Cystathionine beta-lyase is a bacterial enzyme that cleaves cystathionine on the way to methionine. The site considered here combined the largely hydrophobic face of a helix with neighbouring loops and several basic side chains, and the binder was a nanobody.

Target sequence: MNVLSMHALIGAYSSDGRVWMEELKKVLESNINLVYSFFQNEVQGVSLRKPEGTYVVVPNFENWCKVHGRTFDELLRSGVEVGVLWRDGRQFHIPYGIRLALGLPTQKLEEVLHRLKQYVL

Starting nanobody: QVQLQESGGGLVQAGGSLRLSCAASGSNIEDYVVGWYRQAPGKQRELVAVIFQEITLYADSVKGRFTISRDNAKNTVYLQMDSLRPEDTAVYYCNAENLDESPVDYWGQGTQVTVSS

Modelled complex:
Amino acid sequence: MNVLSMHALIGAYSSDGRVWMEELKKVLESNINLVYSFFQNEVQGVSLRKPEGTYVVVPNFENWCKVHGRTFDELLRSGVEVGVLWRDGRQFHIPYGIRLALGLPTQKLEEVLHRLKQYVL
Amino acid sequence: QVQLQESGGGLVQAGGSLRLSCAASGSNIEDYVVGWYRQAPGKQRELVAVIFQEITLYADSVKGRFTISRDNAKNTVYLQMDSLRPEDTAVYYCNAENLDESPVDYWGQGTQVTVSS
């Protein structure tokens, strides 16, 4: 008997959110791809590795800040001022990193990225 | 690493309302996928509602009657339960999962909701 298969099935039933969680992860994967493409194709000076096995996107703005002569705190505030939900990466021990919110409909994420490009970056 | 405490359960007549609270400590609740689950006697625990950032989802049995919400300043997730039915009688549990730690999750101790006919 495959004990792992039984526990995986039992886990799905005992945690009704497992099926729902997998659907959420698919939406988040799509949003990650959108953000990765944005920082690869539309913005210079921001480093971002496409995450594998995680659902967290923390682009690093160190080079961007140097090139544009802006402080990290100025960058953080400018995004917040245009309604971008992003979080200071220093609380996660990632200097110059900013975590982007991914838990939103893709059309709203596209608007967030548009505002970032037009008003912040 | 998050600790969860549910409150707000009680006895209510059918058609009435209750608001459940899931107060979090140790971490910012907005970073978690937070779900309300319920378990009636002799039944399996079932998902009721989930919130993550701006996404909410509901079980079909509670759509239009229950509303999940989050107050980040209070580090608390709520379940507003309206038009309650005897079939809603259960222990309600709050669950939080950080996607970076999946499938590790954290549970509250539960709060009893009893709907009398």

All structures and binding outcomes here were predicted by computation, and none was measured. Numbering runs sequentially along each chain, without an antibody scheme.

At the start, the nanobody's CDR2 lay against target helix residues W20, L24 and L28 and the target loop from A101 to L104. CDR1 touched the same helix and paired with target R87 and R99, while CDR3 reached target R18, M21, K25, Y55 and V56. Each mutant was made from, and compared with, the best design so far, called the parent.

## Mutant 1: Q53E

Q53E, in CDR2, was expected to help binding, and this mutant became the parent. Like the glutamine, the glutamate rested against target A101 and G103 and hydrogen-bonded to the backbone of L102 and G103. Elsewhere, binder E30 gained packing against target R87, and binder D100 a hydrogen bond to the backbone of target Y55. A negative charge may have suited the neighbourhood of target R99, although no new salt bridge appeared.

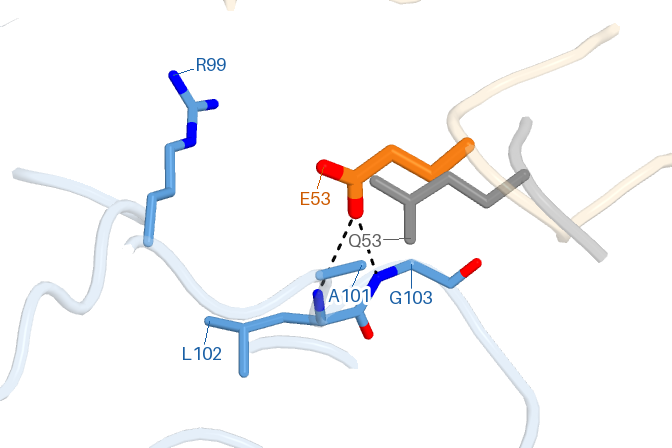
Q53E beside target R99, A101, L102 and G103, with the old side chain in gray, the new one in orange and target residues in blue. Dashes in these pictures mark polar contacts in a single prediction; the text counts only contacts that most of the models share.

## Mutant 2: D100V

In CDR3, D100V was predicted to hurt and was dropped. The aspartate had touched target T54 and bonded to the backbone of target Y55, whereas valine only grazed G53, T54 and V56. The nanobody shifted, separating binder E54 from target L104 and binder L99 from target M21. A nonpolar side chain that branches close to the backbone may have fitted this loop poorly.

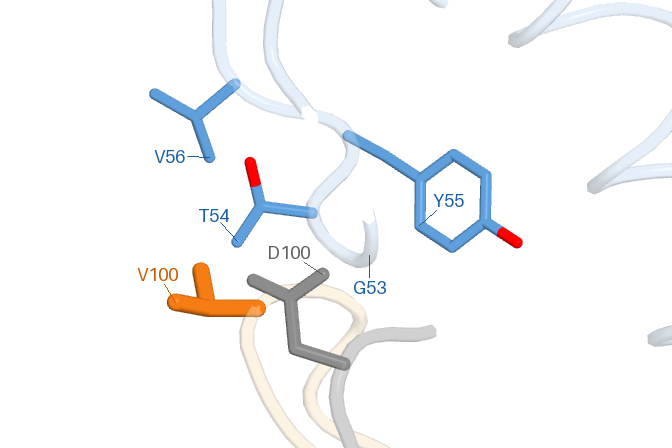
D100V with target G53, T54, Y55 and V56.

## Mutant 3: D31Y

The CDR1 substitution D31Y was expected to make little difference, so the parent stayed. Salt bridges to target R87 and R99 gave way to a hydrogen bond with Q91 and packing against Q91, F92 and R99. Binder D100 also gained a hydrogen bond to target T54. The new contacts apparently compensated for the lost charge pairing.

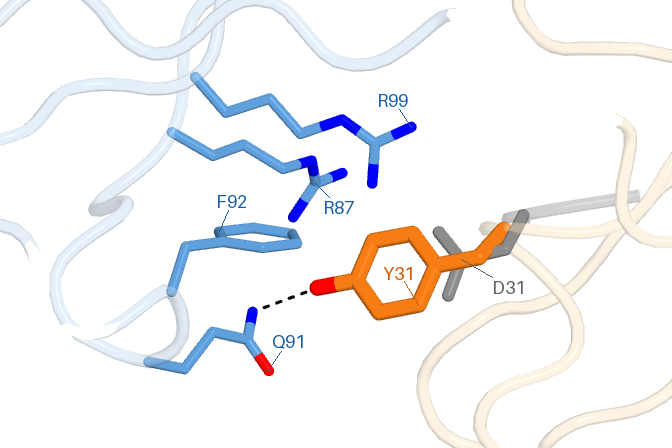
D31Y among target R87, Q91, F92 and R99.

## Mutant 4: F52M/D105N

Together, F52M in CDR2 and D105N in CDR3 were expected to hurt badly, and neither was kept. In the parent, F52 lay against target L24, L28 and G103, while D105 had no stable partner. The mutant could not be placed reliably on the target. Loss of the aromatic ring was the likelier cause, but the pair did not separate the two effects.

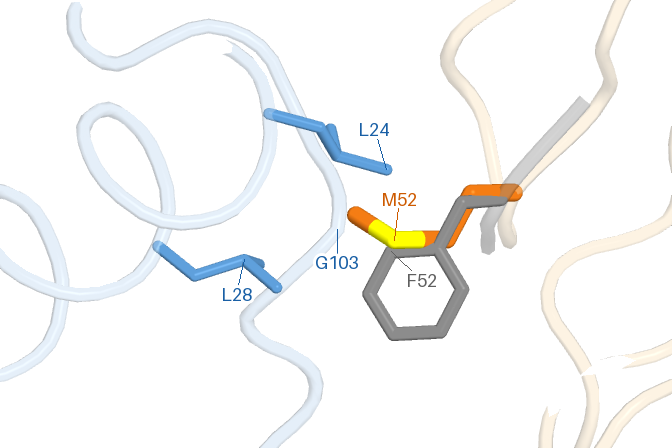
F52M with target L24, L28 and G103.

## Mutant 5: D100E

Lengthening this CDR3 acid through D100E left predicted binding about the same, and the change was not adopted. Glutamate preserved the contact with target T54 and the bond to the backbone of target Y55, and also reached V56. The site seemed to have room for an extra methylene without rewarding it.

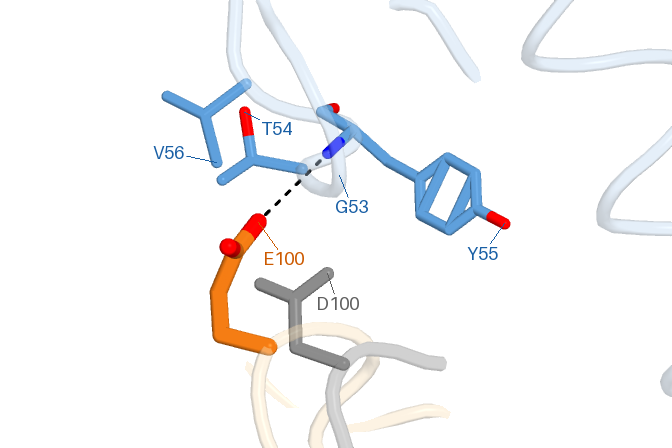
D100E beside the target loop from G53 to V56.

## Mutant 6: E97R/V104I

The CDR3 pair E97R/V104I was expected to hurt and was set aside. Arginine touched target M21 as glutamate had, and neither residue at binder position 104 held a steady contact. Binder L99 traded target K25 for L28, and binder E101 reached target G53, but D100 lost its hold on target T54 and Y55. Reversing the charge near target R18 may have disturbed CDR3, though V104I could have contributed.

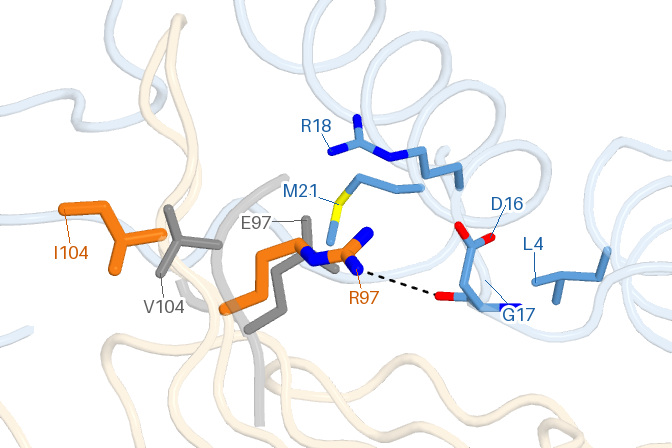
E97R/V104I with target L4, D16, G17, R18 and M21.

## Mutant 7: F52I

On its own, F52I in CDR2 was predicted to hurt severely and was rejected. Where phenylalanine had fitted against target L24, L28 and G103, isoleucine yielded no dependable model of the complex. Hydrophobicity alone thus seemed insufficient, perhaps because a short, branched chain cannot cover the same surface as a flat ring.

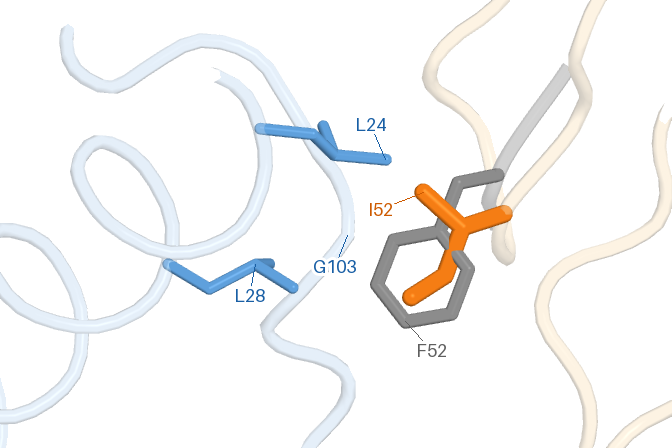
F52I beside target L24, L28 and G103.

## Mutant 8: P103L

P103L, in CDR3, was expected to hurt greatly, leaving the parent in place. The proline had no persistent target contact in the parent, yet the leucine mutant had no trustworthy bound position. Contacts did not explain this. Proline restricts backbone rotation, so it may have held the loop in shape.

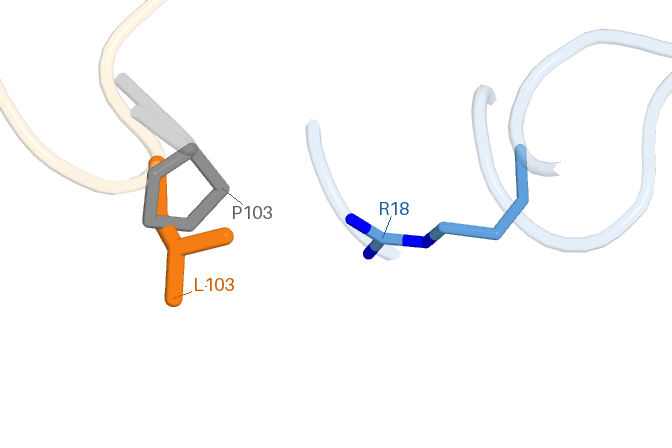
P103L near target R18, with the mutant laid onto the parent's pose.

## Mutant 9: S102W

Predicted binding was hurt sharply by S102W in CDR3, which was discarded. Serine had hydrogen-bonded to target K25, and with tryptophan the nanobody's placement became uncertain. The substitution removed the hydroxyl and probably added more bulk than the space beside the helix could take.

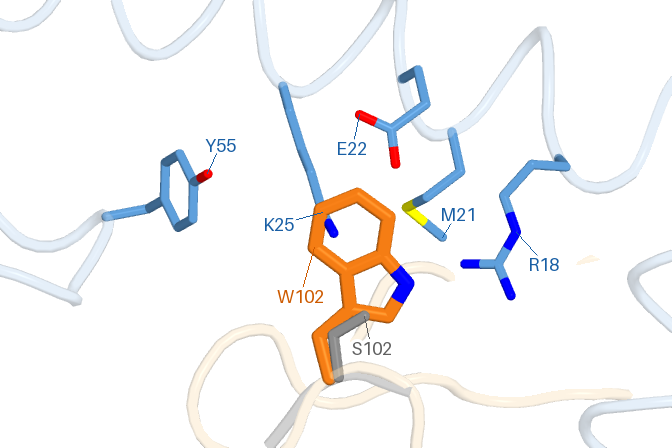
S102W laid onto the parent's pose, with target R18, M21, E22, K25 and Y55.

## Mutant 10: E54P/L57T

Combining E54P and L57T in CDR2 was expected to hurt a great deal, and the parent was retained. E54 had packed against target L85 and L104 and shared a backbone hydrogen bond with G103, while L57 only brushed target W20. No reliable complex emerged for the mutant. Proline lacks an amide hydrogen and constrains the chain, so it may have broken the backbone pairing, but it was not tested alone.

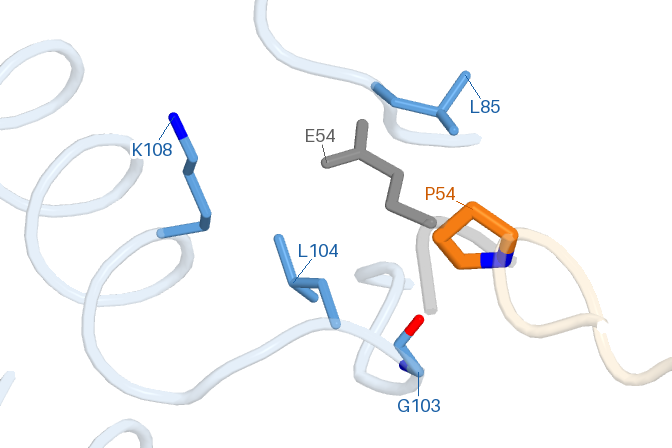
E54P with target L85, G103, L104 and K108.

## Mutant 11: D100Q

D100Q in CDR3 was expected neither to help nor to hurt, and was not carried forward. Glutamine lay against target T54 and V56 without the bond to the backbone of target Y55, and binder L99 lost contact with target K25. Neither that bond nor the negative charge therefore appeared essential, suggesting that valine had suffered from its shape or lack of polarity.

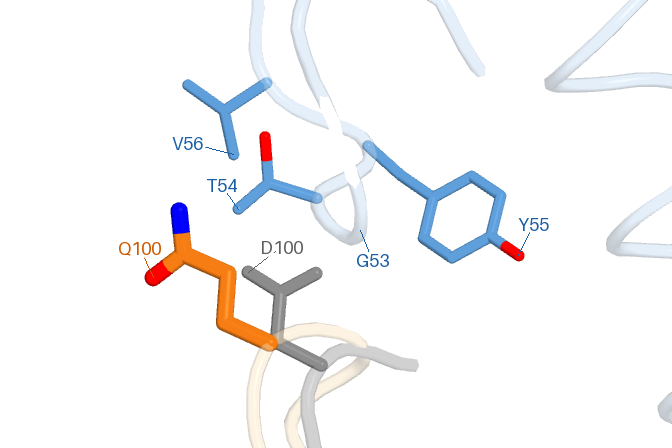
D100Q alongside target G53, T54, Y55 and V56.

## Mutant 12: F52S

Shrinking a CDR2 side chain through F52S was predicted to hurt heavily, so phenylalanine stayed. Without the ring that had covered target L24, L28 and G103, no convincing bound arrangement was found. A small, polar serine presumably offered the two leucines too little nonpolar surface.

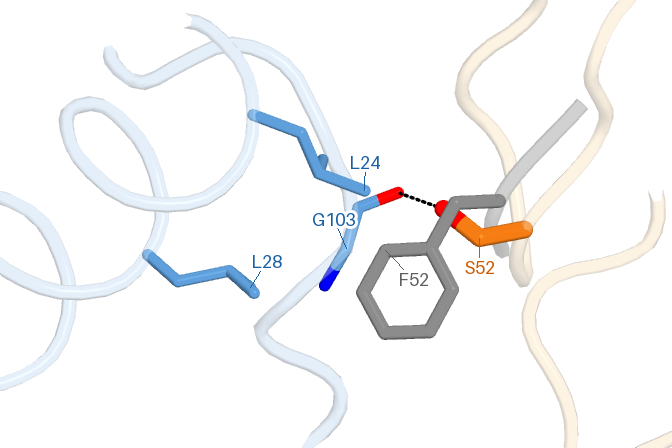
F52S with target L24, L28 and G103.

## Mutant 13: L57N/S102G

L57N/S102G, spanning CDR2 and CDR3, was expected to hurt and went no further. The light touch of L57 on target W20 and the hydrogen bond from S102 to target K25 both disappeared, with no steady replacement. Either loss, or the added flexibility of glycine, could have been responsible.

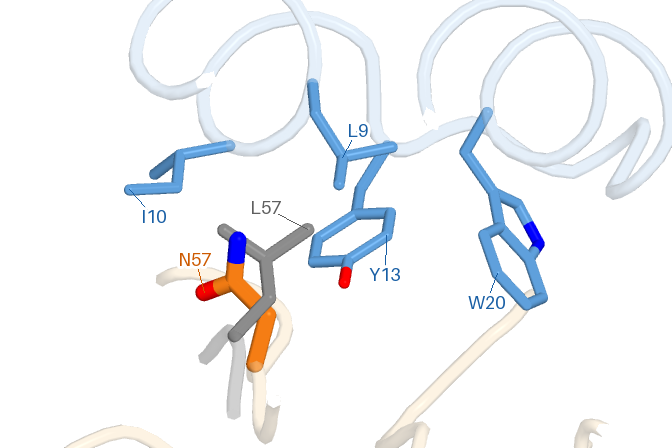
L57N with target L9, I10, Y13 and W20.

## Mutant 14: F52H

The prediction for F52H in CDR2 was that it would hurt, and it was not kept. Histidine still touched target L28 but lost L24 and G103. As the nanobody moved, binder V33 left target W20, and binder L99 exchanged target M21 and K25 for L28. Binder L47 met target G17, and binder E97 formed a salt bridge with target K25. The penalty was milder than with isoleucine or serine, suggesting that a smaller, polar ring could partly stand in for phenylalanine.

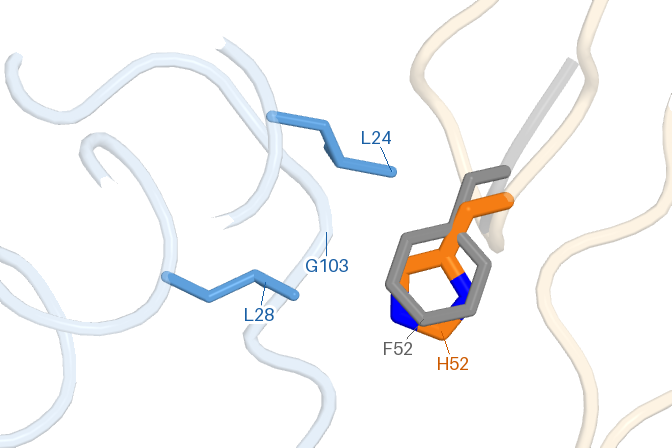
F52H beside target L24, L28 and G103.

## Mutant 15: S102D

Adding an acid to CDR3 with S102D was expected to hurt, so serine remained. Aspartate might have paired with target K25, but it lost the hydrogen bond and found no lasting partner. Binder L47, E54 and L99 lost contact with target W20, L104 and M21, respectively, while L99 gained target L28 and binder E101 gained target G53. A nearby opposite charge was apparently not enough to secure a salt bridge.

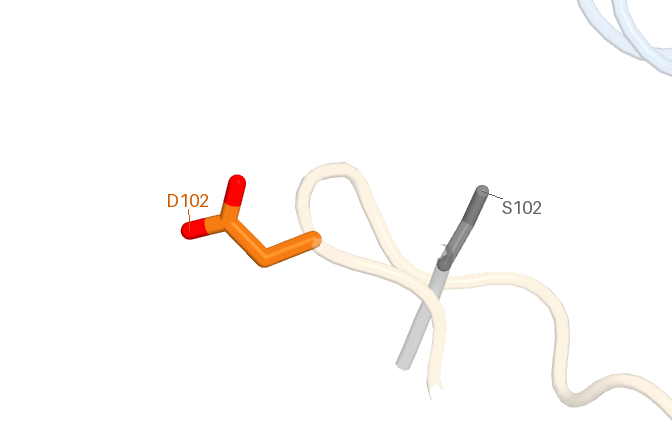
S102D with the parent laid onto the new pose and no target residue close enough to be drawn.

## Mutant 16: L99I/D100N

The neighbouring CDR3 substitutions L99I/D100N were expected to help, and both passed into the new parent. Isoleucine kept leucine's contacts with target M21, K25 and Y55 and added L24 and L28. Asparagine, like aspartate, touched target T54 and bonded to the backbone of target Y55. Broader hydrophobic packing along the helix was a plausible reason, although neither substitution was tried separately.

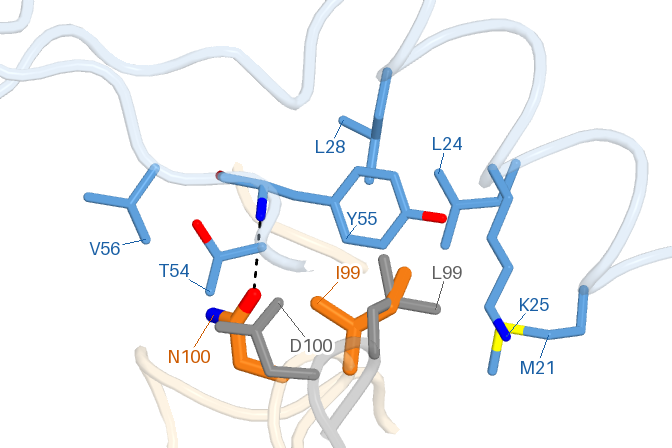
L99I/D100N with target M21, L24, K25, L28, T54, Y55 and V56.

## Mutant 17: I55Y

In CDR2, I55Y was predicted to help, making this mutant the parent. The binder's new tyrosine kept the backbone hydrogen bond and packing with target G103 but lost isoleucine's contact with L104. The nanobody shifted, and binder E97 came away from target M21. These contacts did not account for the gain.

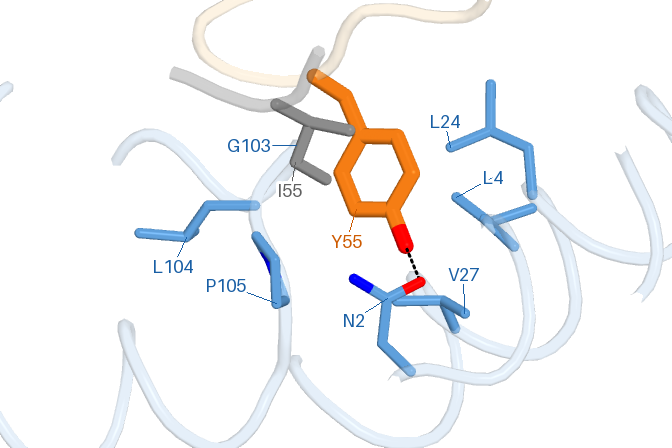
I55Y among target N2, L4, L24, V27, G103, L104 and P105.

## Mutant 18: E97Q

Neutralising a CDR3 acid with E97Q was expected to hurt strongly, and the parent stood. In this parent, E97 formed a salt bridge with target R18, whereas glutamine merely rested against M21. The binding position changed, and binder E54 lost its salt bridge to target K108. Because glutamine is nearly the same size as glutamate, the missing charge was the likely cause.

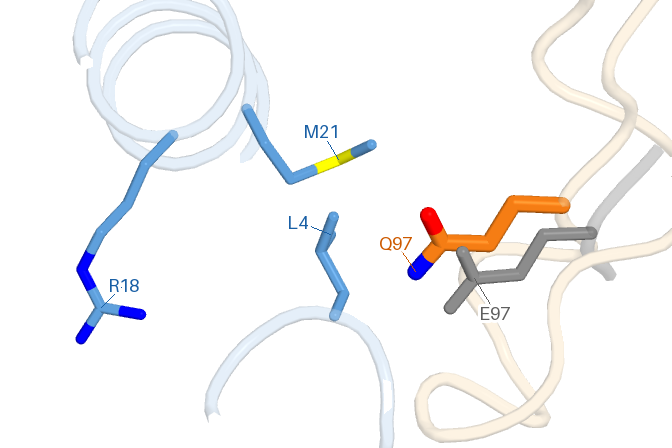
E97Q with target L4, R18 and M21.

## The resulting design

The best design was mutant 17, carrying Q53E/I55Y/L99I/D100N. Together these substitutions were expected to help greatly relative to the start, although the interface was modelled with only moderate confidence.

Final nanobody: QVQLQESGGGLVQAGGSLRLSCAASGSNIEDYVVGWYRQAPGKQRELVAVIFEEYTLYADSVKGRFTISRDNAKNTVYLQMDSLRPEDTAVYYCNAENINESPVDYWGQGTQVTVSS

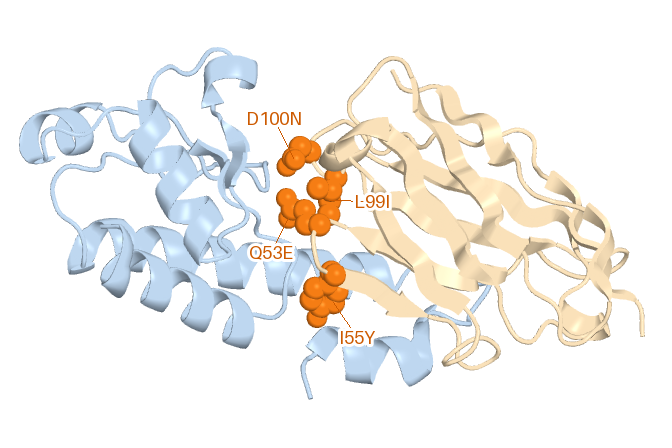
The whole final complex, with the target in pale blue, the binder in pale orange and side chains that differ from the start as orange spheres.

## What the predictions favored

The predictions favored hydrophobic cover for the target helix. Binder F52 lay against target L24 and L28, and every replacement tried fared worse. Binder V33, L47, V50 and L57 gathered around target W20, while I99 met target M21, K25 and Y55. That isoleucine was favored together with N100, at a position that accepted several acids and amides but disfavored valine.

Along the target loop around G103, the preferred CDR2 had E53, E54 and Y55, all hydrogen-bonding to the target backbone. Binder acids met the surrounding basic residues: E97 paired with target R18, E54 with K108, E30 with R87, and D31 with R87 and R99. The charge at binder position 97 appeared important, whereas position 31 also tolerated tyrosine.

In CDR3, the predictions favored keeping the small, polar S102 and the rigid P103, even though neither held a steady contact in the final model. They argued against bulk or an acid at binder position 102, leucine at 103, loss of the acid at 97 and loss of the phenyl ring at 52. Less certainly, since it was tried only in a pair, they also argued against proline at binder position 54.